# Minibinder mutations against a Deinococcus barstar family protein

The target was a barstar family protein from Deinococcus, possibly a single domain of it.

Target sequence: MMDFPHTDELPSGLQPAPAEPRLWAAGARLMFRELELQHVQDKDDLMQALGRDLTLPPHFGHNWDALYDVLSDPATARPEAIHLCHLEAFRTAHPKLAADLLDVLLDAQSERARSGVGLWLLT

Starting binder: SEPEEDEARIERARGAPRLLARLRALAPPDGDPDLARYKRRRLRTLAFYFRRFLARGISPEAFDRYFFA

Co-folded model of the target and the binder:
């Protein structure tokens, strides 16, 4: 019997941040991180912000494959919420870079849902 | 995965509109080798799951609803 998909409460897609997203995450027992996009001007800035704000490993390669691998690694994945701060301004200023970032984040979210370790993406 | 094999997978996905849309979105872009490499890898992973579903007799339509729900 094939058992896919069956994770009823795991998130899919972006969702609005609650009024107090850090408190919401703590009550749900989620790791909580805020990715600040306000000062990101290009891909190098974005990769630096990702490594810093998401506390990625020091050997994190600054590329899309590495980002996906880190976020979807079953050995280290924990239930986690990421608040994408100032996403709409970022989409307006850098639409292609924002689309690429969201593609990778949504891919990682989908993989974590299949493995039972949720990734909440709050906007 | 070879480019011709990728095209063959796209043709077999005609009954799965969300799968087909995803395969097209993962087509490697011109210009950015990092993004192209990422998208090619994701395409191979998606094709792996699709082939396994088909081998179990699951239709492309069922894959679409089940895998992308």
């Amino acid at each position: 019997m094939m058992d896919f998909p069956h994770t009823d409460e795991l998130p899919s897609g972006l969702q609005p941040a609650p009024a107090e997203p850090r408190l919401w995450a703590a009550g749900a027992r989620l790791m909580f991180r805020e990715l600040e996009l306000q000062h990101v001007q290009d891909k190098d800035d974005l990769m630096q912000a990702l490594g810093r704000d998401l506390t990625l490993p020091p050997h994190f390669g600054h590329n899309w494959d590495a980002l996906y691998d880190v976020l979807s690694d079953p050995a280290t994945a924990r239930p986690e919420a990421i608040h994408l701060c100032h996403l709409e301004a970022f989409r307006t200023a850098h639409p292609k870079l924002a689309a690429d970032l969201l593609d990778v984040l949504l891919d990682a979210q989908s993989e974590r849902a299949r493995s039972g370790v949720g990734l909440w993406l709050l906007t | 995965s070879e480019p011709e094999e990728d095209e063959a997978r796209i043709e077999r996905a005609r009954g799965a509109p969300r799968l087909l849309a995803r395969l097209r979105a993962l087509a490697p872009p011109d210009g950015d080798p990092d993004l192209a490499r990422y998208k090619r890898r994701r395409l191979r992973t998606l094709a792996f799951y699709f082939r396994r579903f088909l081998a179990r007799g699951i239709s492309p339509e069922a894959f679409d609803r089940y895998f992308f729900a």

The mostly helical site combined the target's hydrophobic Trp64, Tyr68 and Val104 with many acidic residues and the basic Lys43, Lys96 and Arg114. All structures and binding outcomes here were predicted by computer, not measured.

## 1. Positions 9, 35 and 37

With aspartate in place of Arg9, methionine in place of Leu35 and glutamate in place of Arg37, the binder was predicted to come out far ahead of the start. Methionine lay against target Trp64 and Asp100, as leucine had. Glu37 sat near the similarly charged target Asp65, and position 9 stayed outside the interface. These contacts did not explain the gain. The variant became the current lead.

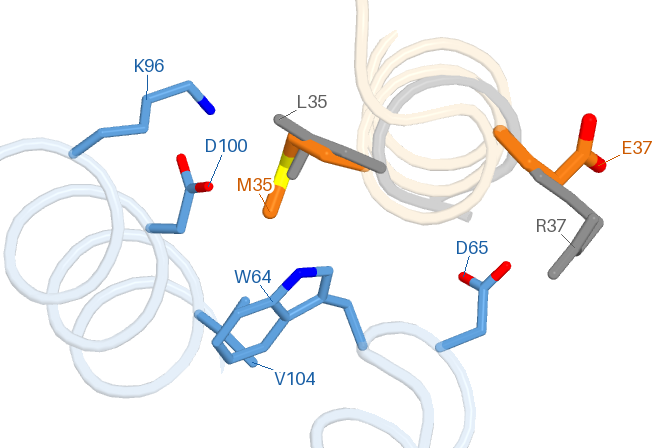
Met35 and Glu37 near target Trp64, Asp65 and Asp100, with old side chains gray, new ones orange and target residues blue. The close-ups each come from a single predicted structure, whose polar contacts are dashed; the text follows the consensus of the predictions, so the two can differ.

## 2. Positions 38 and 56

Phenylalanine in place of Tyr38 and isoleucine in place of Arg56 made a worse predicted binder than the current lead. The ring still nestled among target Trp64, Tyr68 and Val104 but lost its hydrogen bond to Asp107. Position 56 made no lasting contact, so the missing hydroxyl was the likelier cause.

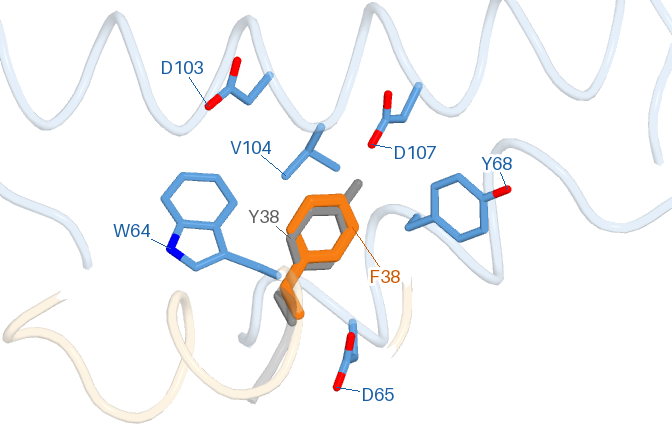
Phenylalanine in place of Tyr38, among target Trp64, Tyr68, Val104 and Asp107.

## 3. Positions 32, 37 and 42

The expected effect on affinity of leucine in place of Asp32, alanine in place of Glu37 and proline in place of Arg42 was severely detrimental. No reliable complex emerged. Asp32 had paired with target Lys43, and Arg42 had hydrogen-bonded to target Tyr68. Proline may also have distorted the binder's third helix.

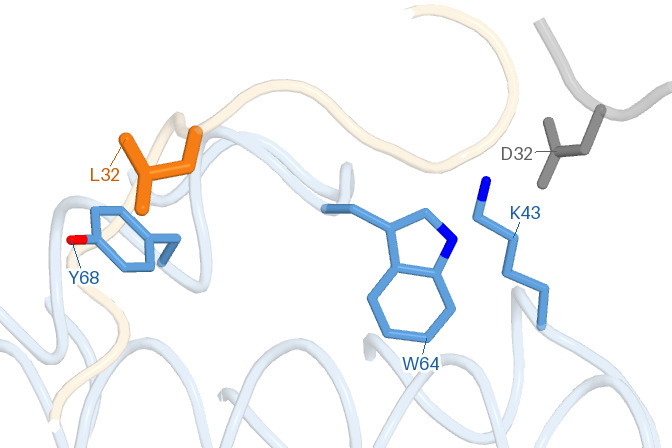
Leucine in place of Asp32, overlaid on the earlier pose near target Lys43 and Trp64.

## 4. Positions 34 and 38

Introduced together, asparagine in place of Asp34 and serine in place of Tyr38 badly compromised predicted affinity. The binder's placement became uncertain. Asparagine lacked the charge that had attracted target Lys43, and serine was probably too small to fill the space between target Trp64 and Tyr68.

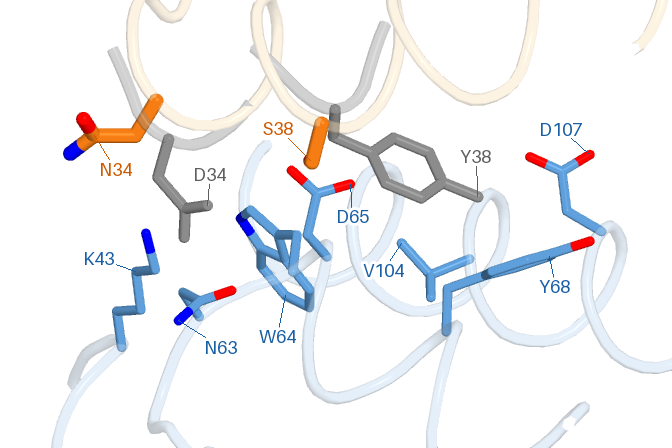
Asn34 and Ser38, overlaid on the earlier pose near target Lys43, Trp64 and Tyr68.

## 5. Positions 22, 42 and 67

Carrying histidine in place of Arg22, tryptophan in place of Arg42 and glutamate in place of Phe67, the binder was greatly impaired in modelled binding. It had no dependable pose. The original residues had engaged target Asp107, Tyr68 and Arg114, respectively, so three attachments may have failed together.

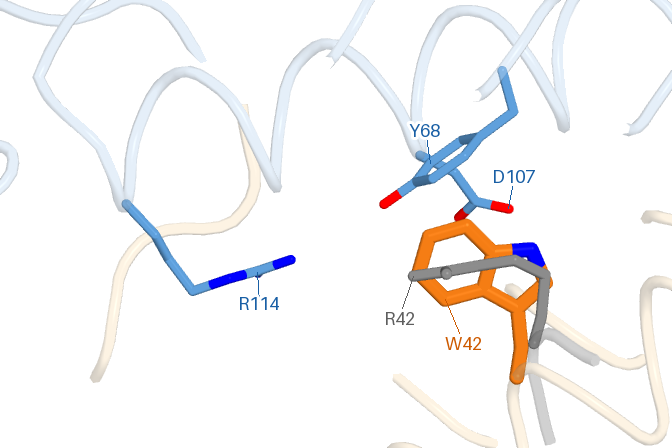
Tryptophan in place of Arg42, overlaid on the earlier pose near target Tyr68, Asp107 and Arg114.

## 6. Positions 34, 41 and 56

A variant with glutamate in place of both Asp34 and Arg41, and leucine in place of Arg56, was predicted to fall behind the current lead. The longer Glu34 kept the salt bridge to target Lys43 but lost aspartate's packing and its hydrogen bond to the target's Trp64 backbone. Glu41 forfeited salt bridges to target Asp65 and Asp69. Either loss could have mattered.

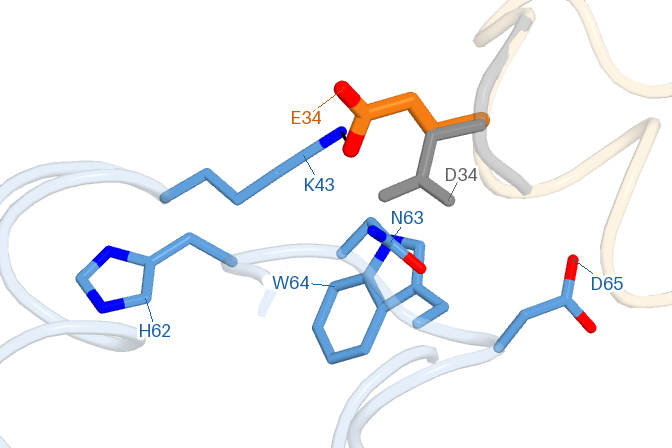
Glutamate in place of Asp34, near target Lys43, Asn63 and Trp64.

## 7. Positions 35 and 47

Phenylalanine in place of Met35 and leucine in place of Ala47 gave a weaker predicted binder. The ring reached further, to target Asp103 and Val104, while position 47 stayed clear. Binder Lys39 gained a salt bridge, but Arg22 and Asp30 lost theirs to target Asp107 and Lys96, suggesting that added bulk shifted the fit.

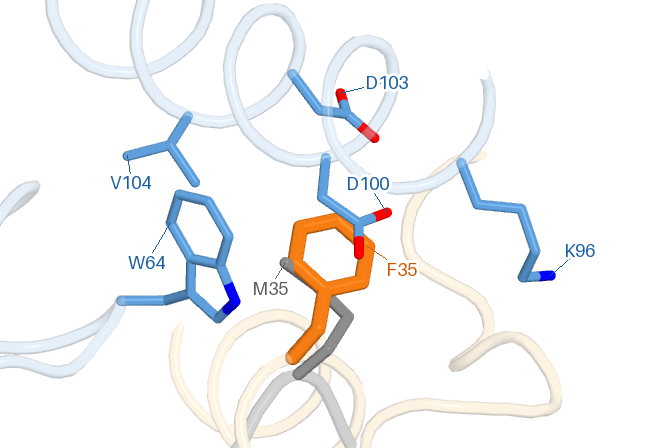
Phenylalanine in place of Met35, beside target Trp64, Asp100, Asp103 and Val104.

## 8. Positions 41 and 42

For asparagine in place of Arg41 and tryptophan in place of Arg42, the computed effect on affinity was strongly detrimental. The binder could not be placed with confidence. Two positive charges facing an acidic surface were gone, and tryptophan may have crowded target Tyr68.

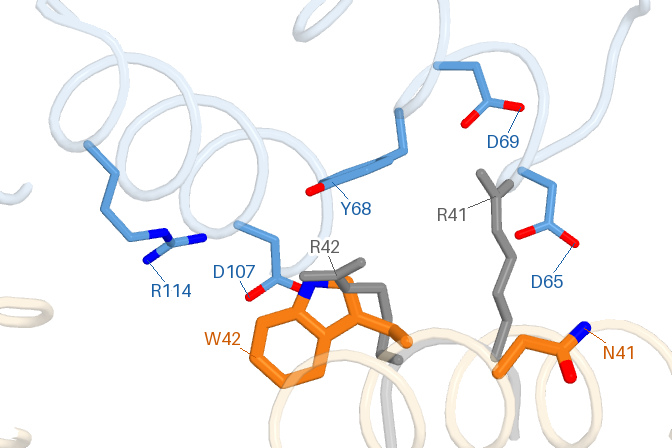
Asn41 and Trp42, overlaid on the earlier pose near target Asp65, Tyr68 and Asp69.

## 9. Positions 41 and 66

Introducing asparagine in place of Arg41 and phenylalanine in place of Tyr66 roughly conserved predicted affinity. A hydrogen bond to target Asp65 replaced arginine's salt bridges, and position 66 lost a glancing contact with target Arg114. This tolerance pointed to Trp42 as the main liability in variant 8. The current lead was retained.

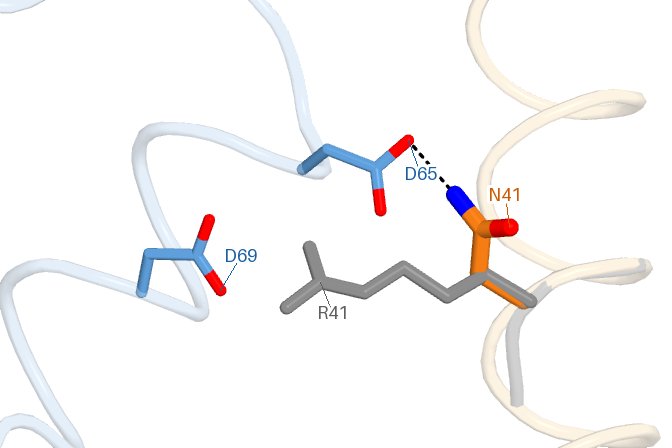
Asparagine in place of Arg41, near target Asp65 and Asp69.

## 10. Positions 30 and 37

Carrying glutamate in place of Asp30 and aspartate in place of Glu37, the binder was impaired in predicted binding. Neither new residue held a contact, and the salt bridge from position 30 to target Lys96 disappeared. Both mutations preserved charge, so side-chain length seemed to matter.

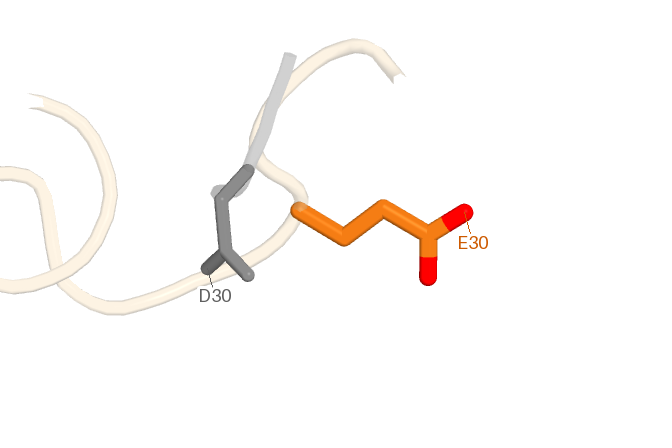
Glutamate in place of Asp30, with the old binder overlaid on the new pose.

## 11. Positions 38 and 56

With phenylalanine in place of Tyr38 and lysine in place of Arg56, the variant was expected to trail the current lead. The hydrogen bond to target Asp107 vanished again. Because the change at position 56 was conservative and outside the interface, this strengthened the case for the tyrosine hydroxyl.

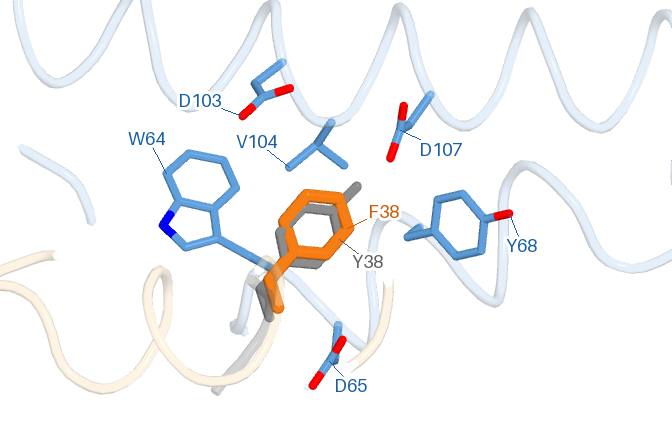
Phenylalanine in place of Tyr38, near target Trp64, Tyr68 and Asp107.

## 12. Positions 37 and 49

Arginine in place of both Glu37 and Tyr49 made a better predicted binder. The restored Arg37 turned a like-charge pairing with target Asp65 into a salt bridge. Arg49 reached target Glu111, despite nearby Arg114, where tyrosine had made no lasting contact. Either bridge could have helped, and this variant became the current lead.

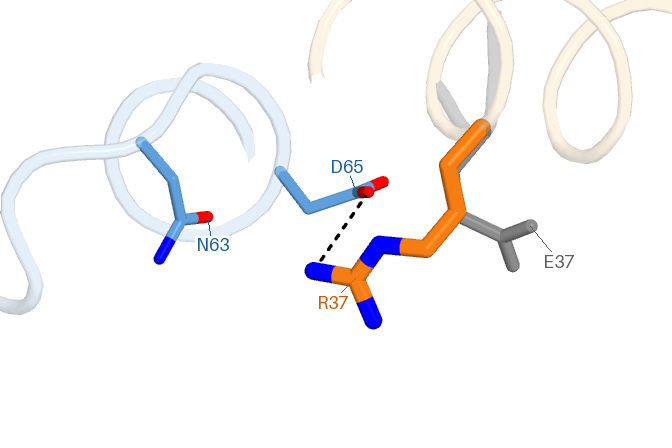
Arginine in place of Glu37, near target Asn63 and Asp65.

## 13. Positions 35, 42 and 69

The predicted effect of glutamate in place of Met35, glycine in place of Arg42 and serine in place of Ala69 was highly detrimental to affinity. No trustworthy pose resulted. Glutamate would have brought negative charge beside target Asp100, while glycine removed the side chain that had held target Tyr68 and Asp107.

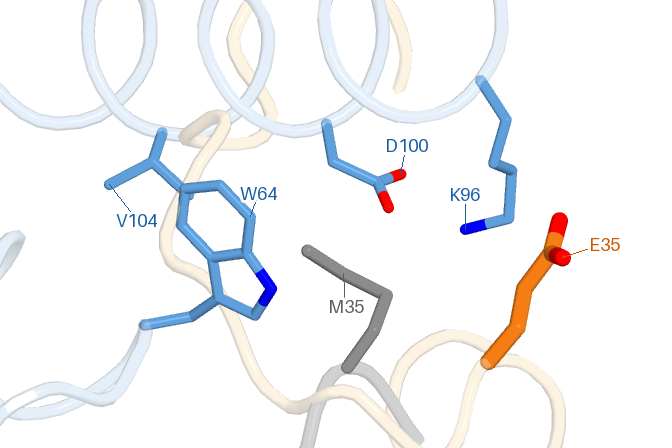
Glutamate in place of Met35, overlaid on the earlier pose near target Trp64 and Asp100.

## 14. Positions 35 and 41

Introduced into the current lead, glycine in place of Met35 and glutamate in place of Arg41 severely compromised computed affinity. The binding geometry was uncertain. Glycine presumably sacrificed packing against target Trp64, and glutamate may have been repelled by target Asp65 and Asp69.

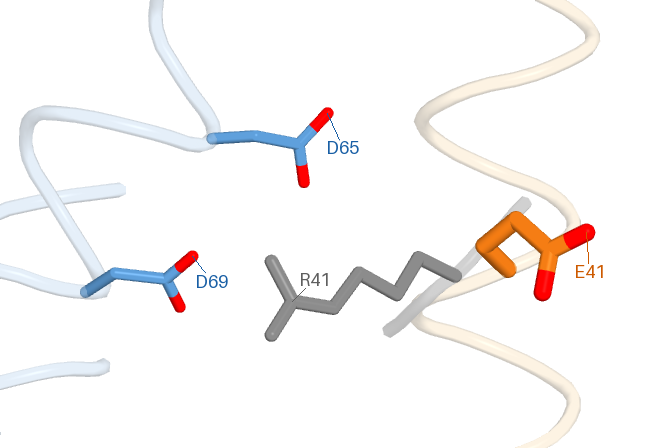
Glutamate in place of Arg41, overlaid on the earlier pose near target Asp65 and Asp69.

## 15. Positions 32, 34 and 41

Carrying glutamate in place of Asp32, glutamine in place of Asp34 and asparagine in place of Arg41, the binder was greatly impaired in predicted binding. Glu32 still paired with target Lys43. Gln34 traded its own salt bridge there for a hydrogen bond and lost hold of target Trp64, while Asn41 only hydrogen-bonded to target Asp65. Since Asn41 had been tolerated earlier, position 34 was the likeliest cause.

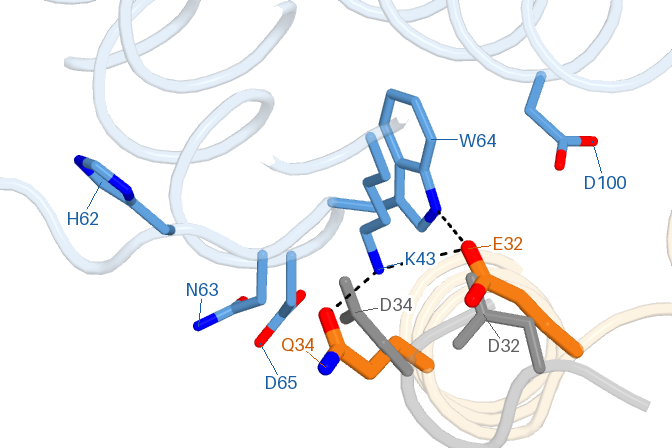
Glu32 and Gln34 near target Lys43, Asn63 and Trp64.

## 16. Positions 20 and 45

With glutamate in place of Leu20 and serine in place of Thr45, the variant was predicted to come out ahead of the current lead. Neither position steadily touched the target before or after, so the contacts offered no explanation. Both mutations were kept.

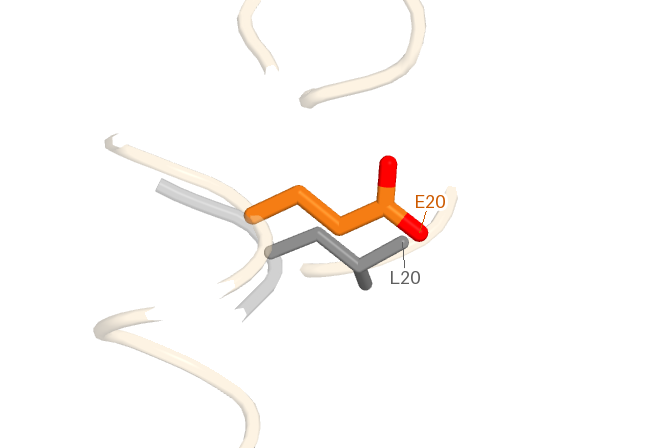
Glutamate in place of Leu20 on the binder.

## The resulting design and the target's preferences

Variant 16 was the best overall, with predicted binding far better than the start. It carried the new residues Asp9, Glu20, Met35, Ser45 and Arg49.

Final binder: SEPEEDEADIERARGAPRLEARLRALAPPDGDPDMARYKRRRLRSLAFRFRRFLARGISPEAFDRYFFA

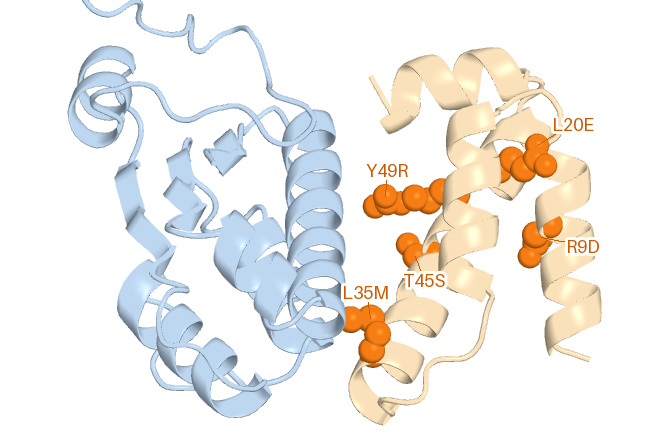
The final complex, with the target pale blue, the binder pale orange and side chains differing from the start as orange spheres.

The predictions favored an interface built on the binder's third helix, although no mutation was tested alone. They preferred a short acid at position 34 for target Lys43 and the Trp64 backbone, and a flexible hydrophobic residue, methionine, at 35. Tyrosine at 38 supplied both a ring for the hydrophobic patch and a hydroxyl for target Asp107, while arginine at 42 suited target Tyr68.

Around this core, they favored complementary charges: aspartates at 30 and 32 facing target lysines, and arginines at 22, 41 and 49 facing target acids, with Phe67 against target Arg114. Asparagine could be tolerated at 41. Arginine at 37 was less certain, since its salt bridge did not persist in the final model.

The predictions disfavored variants that lengthened or neutralized Asp34, replaced Tyr38 or Arg42, put an acid at 35 or 41, or put glycine or phenylalanine at 35.